# Shaping a minibinder for an archaeal DUF1844 protein

The target is a DUF1844 domain-containing protein from Archaea, possibly a single domain of it.

Target sequence: MSDDILQSEESIKFFSLIHMLQRSALVGLGLMPDHEGEFTPHLEEAKAAIDLIGMLQKRTEGNLEDVEQTLLQGILTELRMQFVQAPKEVERKQAEEQAAEELKQTFEDPQSASVETLIDDDEGSDSEE

Starting binder sequence: SESSYLEIFREDFPYFYKFYLRILSRKVKNTKNPKIIEEYERIKKSPPSEETFKEILKLLIKA

Structure prediction before any mutation:
Amino acid sequence: MSDDILQSEESIKFFSLIHMLQRSALVGLGLMPDHEGEFTPHLEEAKAAIDLIGMLQKRTEGNLEDVEQTLLQGILTELRMQFVQAPKEVERKQAEEQAAEELKQTFEDPQSASVETLIDDDEGSDSEE
Amino acid sequence: SESSYLEIFREDFPYFYKFYLRILSRKVKNTKNPKIIEEYERIKKSPPSEETFKEILKLLIKA
């Protein structure tokens, strides 16, 4: 009378496979570090991993124990919820990059245009005595 | 082999512990079973460990 949920060899192998896909999804969501230690979203890769888990759920329908189906559904639901939230973060990041690029172009026009005659040597000394 | 499965989580343990705890917390919010709520509260106060991780998984399938 064991209460352990991952008792059969098949159950362990199946959920080891799910774990690999879950890890890929979390890395692609930017919620776990990649091989370089970076938390960089790659939403197409995250979606691909999540869709594979969904495919496995459909292909195994009717062949999982109730406890296995419950665990799989919990994993899938949580990943899908995290994926829905991810576009907000990507969109914000793109807006920040565009703003930084526009600021950079502004500086290049007035001052860095390789004009040697622009010497603004201003000795604005604030003499306090 | 069971030992092998749990070893997969060790490298990324904090991230997976947090992930499954979020699933559990959501399920507990939707239950009125006082035994499940009590066990969840105990898990929240426990330091993260492989033992507590197994308890999270067990409770997930009951809730």

All complexes described here are computer models, and all binding outcomes are predicted from them rather than measured.

## The second helix and the loop before it

The first mutant combines D12L and R26E. The binder's loop residue D12 forms a salt bridge with target R23 and rests against M32, while R26, on the second helix, pairs with target E78 and touches M81. Versus the reference, which for now is the starting design, the mutant is predicted to bind far worse. The model cannot place it with confidence, so there are no new contacts to read. Leucine cannot form a salt bridge, and glutamate would bring a negative charge toward E78, so either swap could be responsible.

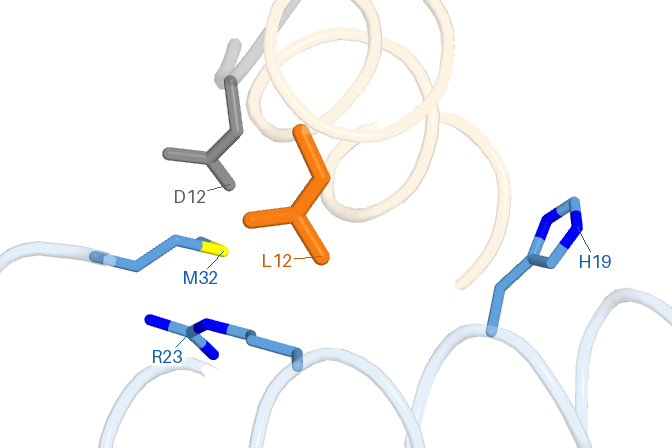
The D12L swap beside target H19, R23 and M32, with the old side chain in gray, the new one in orange and target residues in blue. Only one of the repeated predictions is pictured each time, with dashes for its possible hydrogen bonds; the discussion ignores those that don't recur across predictions.

F16L replaces a binder ring that lies among target H19, Q22, R23, L26 and M32. The swap is expected to make no real difference to binding, and the reference stays. Leucine reaches only H19, but the binder's D12 now touches that histidine and hydrogen-bonds to it, while I8 loses contact with it. The rearrangement may compensate for the missing ring.

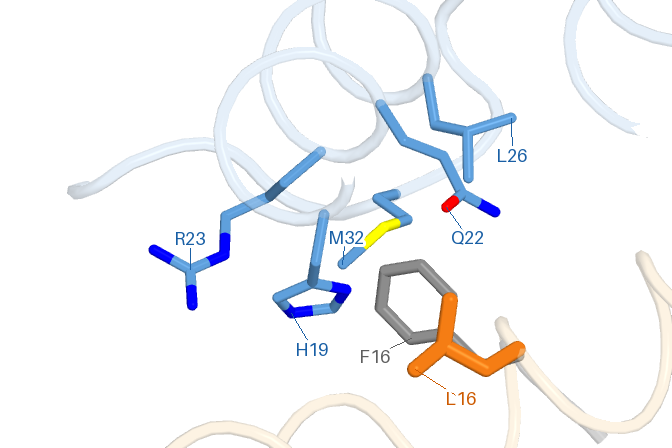
The F16L swap with target H19, Q22, R23, L26 and M32.

D12E and I23F come together. Binder D12 pairs with target R23 and touches M32, and I23 sits against target G74, I75 and E78. Modeling suggests that the binder loses affinity with these swaps. Glutamate keeps the salt bridge but leaves M32, and phenylalanine keeps G74 and E78 but leaves I75. Both new side chains are larger and may fit less snugly, though their effects cannot be separated.

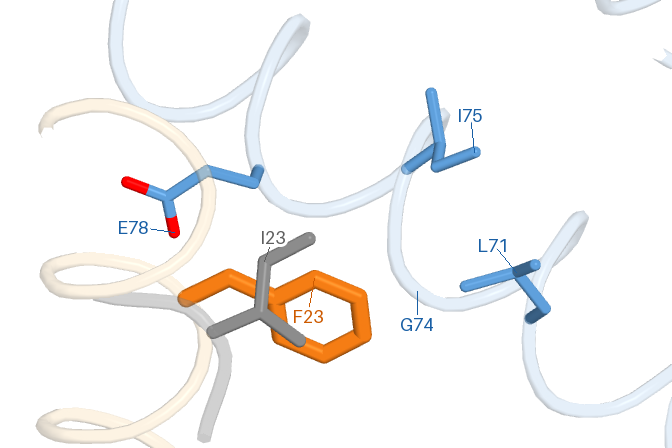
The I23F swap with target L71, G74, I75 and E78.

F19H changes the binder ring that nestles among target Q22, L26, I75, E78, L79 and Q82. The predicted outcome, compared with the reference, is a loss. The histidine still meets L26, E78 and L79 but no longer the others, and binder F16 slips away from L26. A smaller, more polar ring is probably a poor match for a pocket lined with leucine and isoleucine.

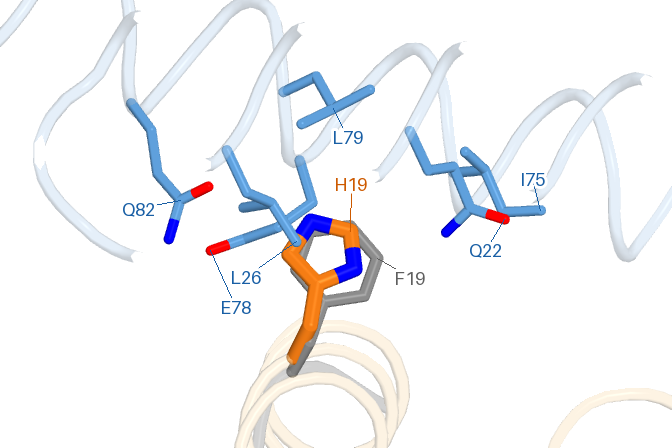
The F19H swap with target Q22, L26, I75, E78, L79 and Q82.

R26K exchanges the binder arginine that pairs with target E78 and leans on M81. Versus the reference, this mutant is predicted to bind about equally well, and it is not carried forward. Lysine preserves the salt bridge and gives up M81, which suggests that the charge matters more here than the exact shape.

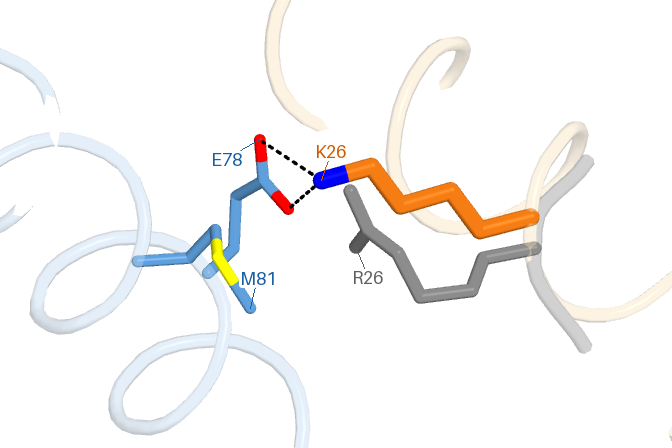
The R26K swap with target E78 and M81.

K27L alters the neighboring binder residue, which only grazes target T70. The swap is expected to leave binding much as it is, so the reference again stands. Leucine finds no lasting partner on the target. A hydrophobic side chain presumably has little to offer where there is no surface to bury it against.

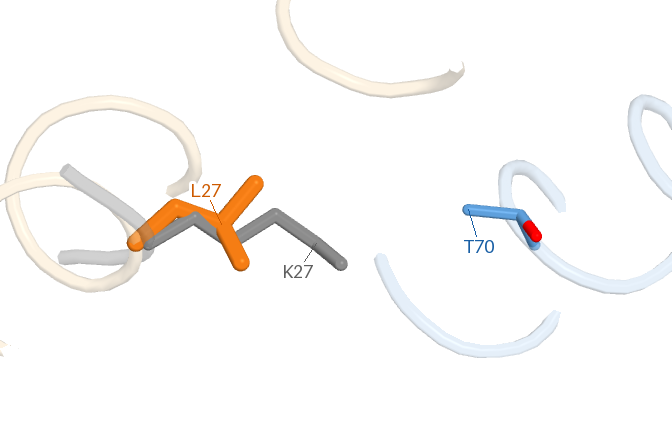
The K27L swap with target T70.

F19T is paired with I23L. Binder F19 fills the pocket around target L26, I75 and L79, and I23 covers the adjacent G74, I75 and E78. Modeling suggests a large drop in affinity. Leucine keeps the partners that isoleucine had, whereas threonine merely brushes Q22, L26 and E78. The emptied pocket is the likelier cause, in line with F19H, although I23L is not tested alone.

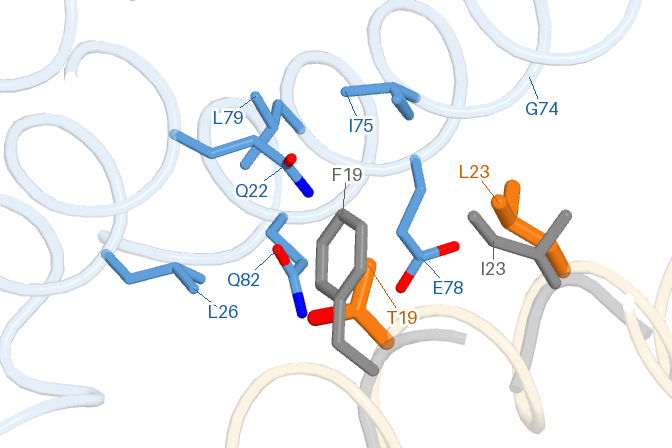
The F19T and I23L swaps with target Q22, L26, G74, I75, E78, L79 and Q82.

Y20L replaces a binder tyrosine that hydrogen-bonds to target Q22 and lies against L71 and I75. Measured against the reference in the models, the predicted outcome is a large loss. Leucine makes only glancing contact with L71. Nearby, binder Y15 loses target F39 and binder F19 loses Q82. The ring and its hydroxyl disappear together, so this mutant alone cannot show which is missed.

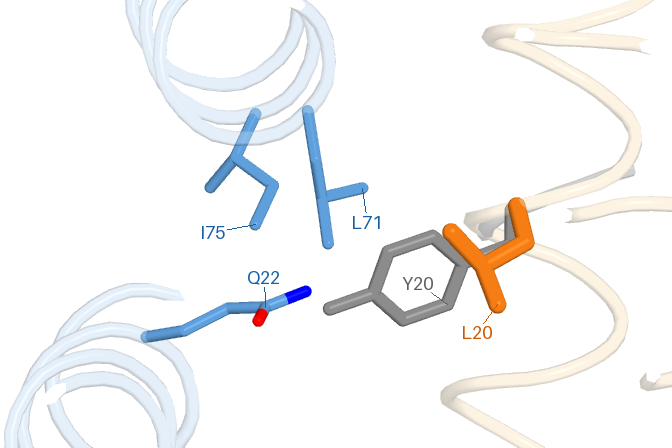
The Y20L swap with target Q22, L71 and I75.

## The first helix

F9M changes a residue of the binder's first helix that touches target H19. Versus the reference, the mutant is predicted to bind better, and it becomes the new reference. Methionine touches the same histidine, so the differences lie elsewhere: binder Y5 gains a backbone hydrogen bond with target D4 and a contact with L71, and binder I61 reaches T70. Removing the rigid ring may let the binder settle more comfortably.

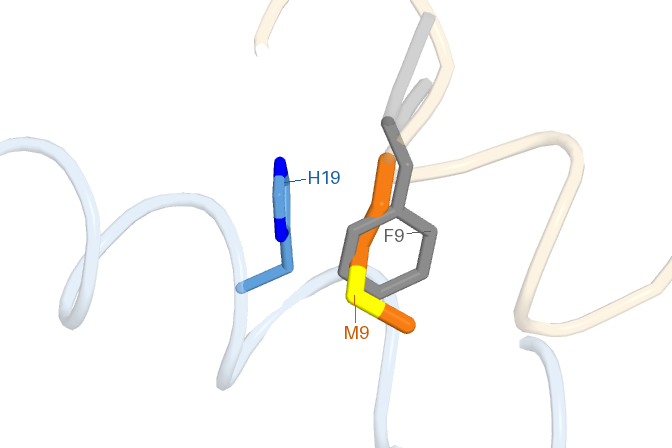
The F9M swap with target H19.

M9S shortens that same side chain, which lies against target H19. The swap is expected to leave binding about the same, and M9 is retained. Serine has no steady target contact, and binder Y5 shifts, keeping a hydrogen bond to target D4 while leaving L6 and F15. Since serine does about as well, the earlier gain probably owes more to removing phenylalanine than to any contact made by methionine.

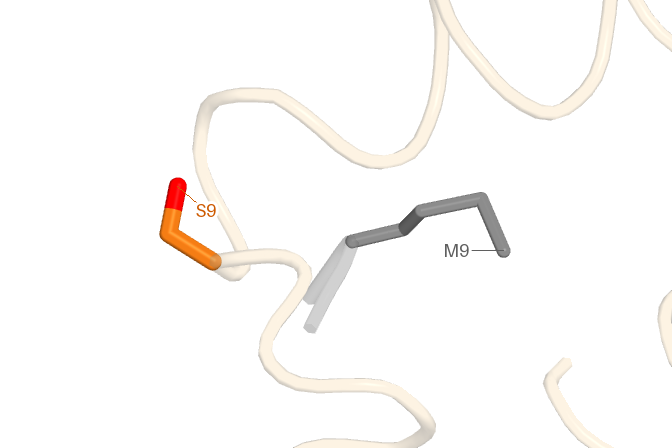
The M9S swap, with the old binder laid onto the new pose and no target residue near enough to draw.

I8K and F16I are made together. Binder I8 lies against target S16 and H19, and F16 spans H19, Q22, R23, L26 and M32. Modeling suggests that the binder loses affinity. Lysine makes no steady contact, isoleucine reaches only H19, and binder Y5 loses its links to target D4, L6 and L71. Because F16L shrank the same contact patch without a predicted cost, suspicion falls on position 8, though the branched isoleucine at 16 may contribute.

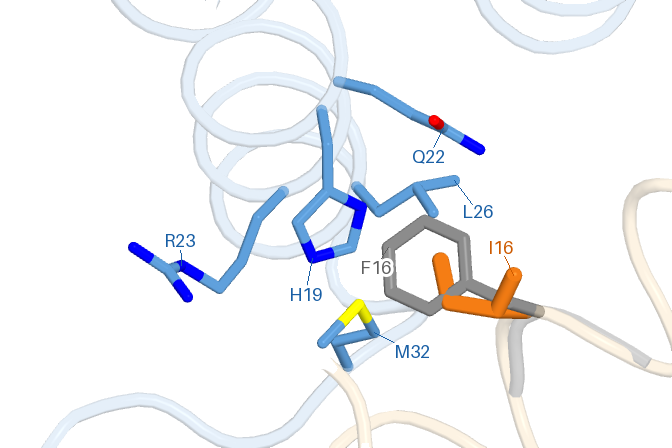
The F16I swap with target H19, Q22, R23, L26 and M32.

I8A on its own trims the binder side chain that meets target S16 and H19. The predicted outcome relative to the reference is a loss. Alanine does not stay in touch with the target, and Y5 again lets go of target D4, L6 and L71. A new hydrogen bond from binder D12 to target H19 apparently cannot make up the difference. Position 8 seems to need enough nonpolar bulk to seat the first helix.

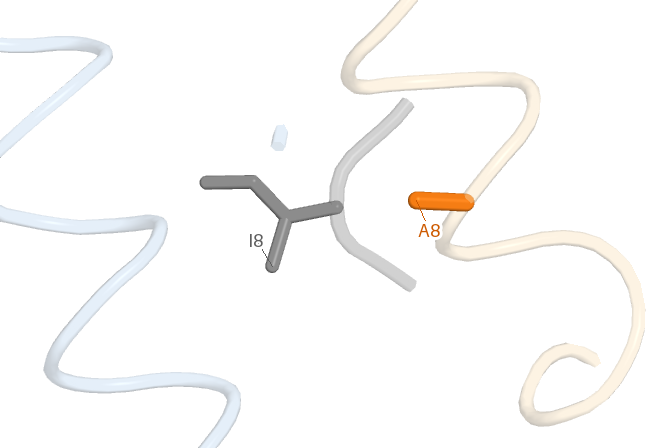
The I8A swap, with the old binder laid onto the new pose and no target residue close enough to show.

I8R is combined with R26W, replacing the binder's contact with target S16 and H19 and its arginine beside target E78 and M81. Versus the reference, the mutant is predicted to bind worse. The new arginine finds no stable partner, and tryptophan touches M81 but cannot form the salt bridge. Either could hurt, and position 8 behaves much as it does with lysine.

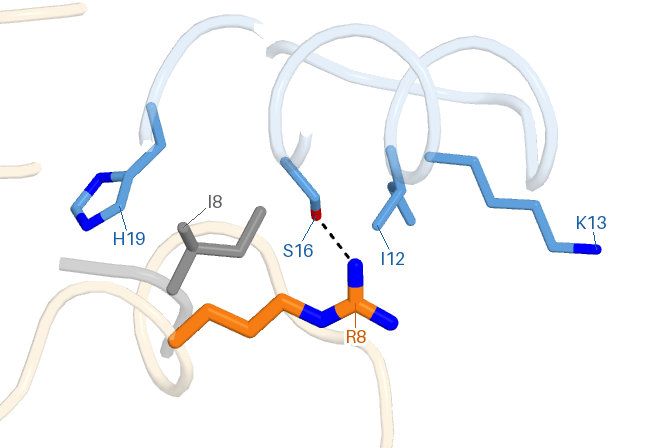
The I8R swap with target I12, K13, S16 and H19.

## Around target H19, Q22 and R23

I8L comes with Y20F. In the reference, binder I8 touches target S16 and H19, while Y20 hydrogen-bonds to target Q22 and lies against I75. Together the swaps are expected to make the binder bind better, and both pass into the new reference. Leucine keeps S16 and H19 and adds a backbone hydrogen bond with H19, and binder E11 gains one with target R23. Phenylalanine keeps I75 without the bond to Q22. Neither swap can be credited alone, but the hydroxyl appears dispensable here, which suggests that Y20L suffers mainly from losing the ring.

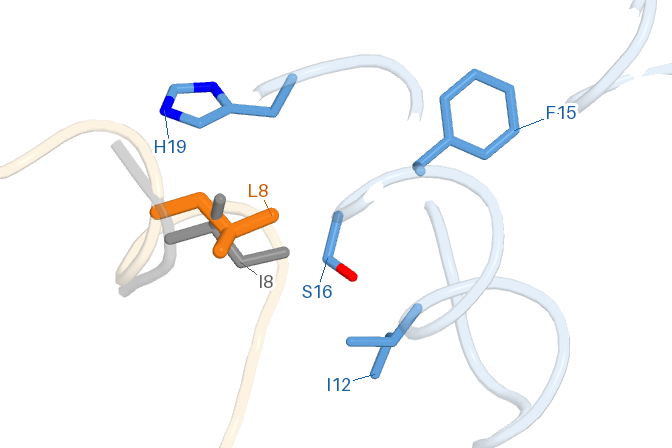
The I8L swap with target I12, F15, S16 and H19.

L8F is joined by K62R. Binder L8 touches target S16 and H19 and makes the backbone bond with H19, whereas K62, on the fourth helix, has no steady target contact. Modeling suggests that affinity falls. R62 is likewise unengaged. The phenylalanine leaves S16 for H19, M20 and R23 and forms a backbone hydrogen bond with R23, while binder E11 loses its own. The larger ring may push the first helix out of position, though K62R cannot be ruled out.

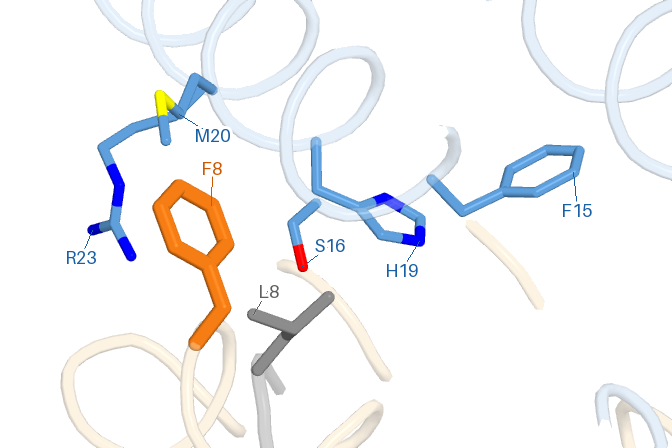
The L8F swap with target F15, S16, H19, M20 and R23.

S3D and D12N change two binder loop residues: S3 just skims target I12, and D12 pairs with target R23 and touches M32. With the reference as the comparison, the predicted outcome is a loss. The new aspartate has no steady contact. Asparagine keeps M32 but not the salt bridge, and the backbone bonds of binder L8 and E11 also vanish. Losing the charge at position 12 is a plausible cause, although S3D adds a negative charge facing an acidic target and may share the blame.

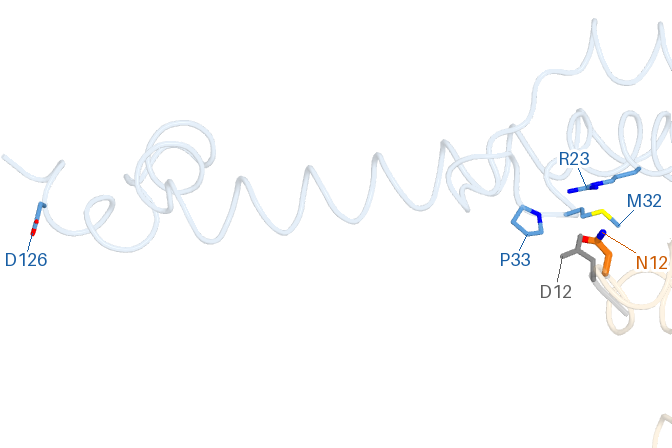
The D12N swap with target R23, M32, P33 and D126.

## What the target wants

The best design carries I8L, F9M and Y20F, and it is predicted to bind far better than the starting binder, with a confidently modeled interface.

Final binder sequence: SESSYLELMREDFPYFYKFFLRILSRKVKNTKNPKIIEEYERIKKSPPSEETFKEILKLLIKA

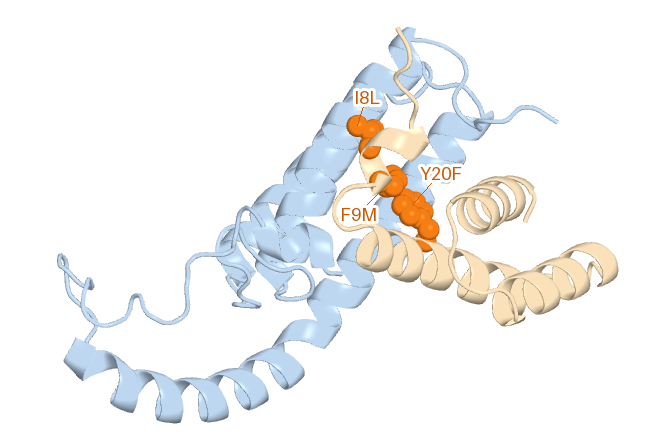
The final complex, with the target in pale blue, the binder in pale orange and side chains that differ from the start as orange spheres.

The predictions favor an aromatic core on the binder's second helix. Position 19 does best with phenylalanine in the pocket around target L26, I75 and L79, and position 20 with a ring against I75, with or without a hydroxyl. Smaller or more polar side chains at 19, and leucine at 20, are best avoided. Position 16 tolerates leucine, and nothing tried improves on isoleucine at 23.

On the first helix, the models favor a medium-sized aliphatic residue at position 8, against target S16 and H19. Alanine falls short there, as do the mutants carrying lysine, arginine or phenylalanine. Position 9 does better with methionine or serine than with its original ring.

Around this core, the predictions favor keeping aspartate at 12 opposite target R23 and arginine or lysine at 26 opposite E78, though the evidence against other residues comes from paired swaps. Binder Y5, Y15, R22, L57 and I61 also contact the target, but their preferences remain untested.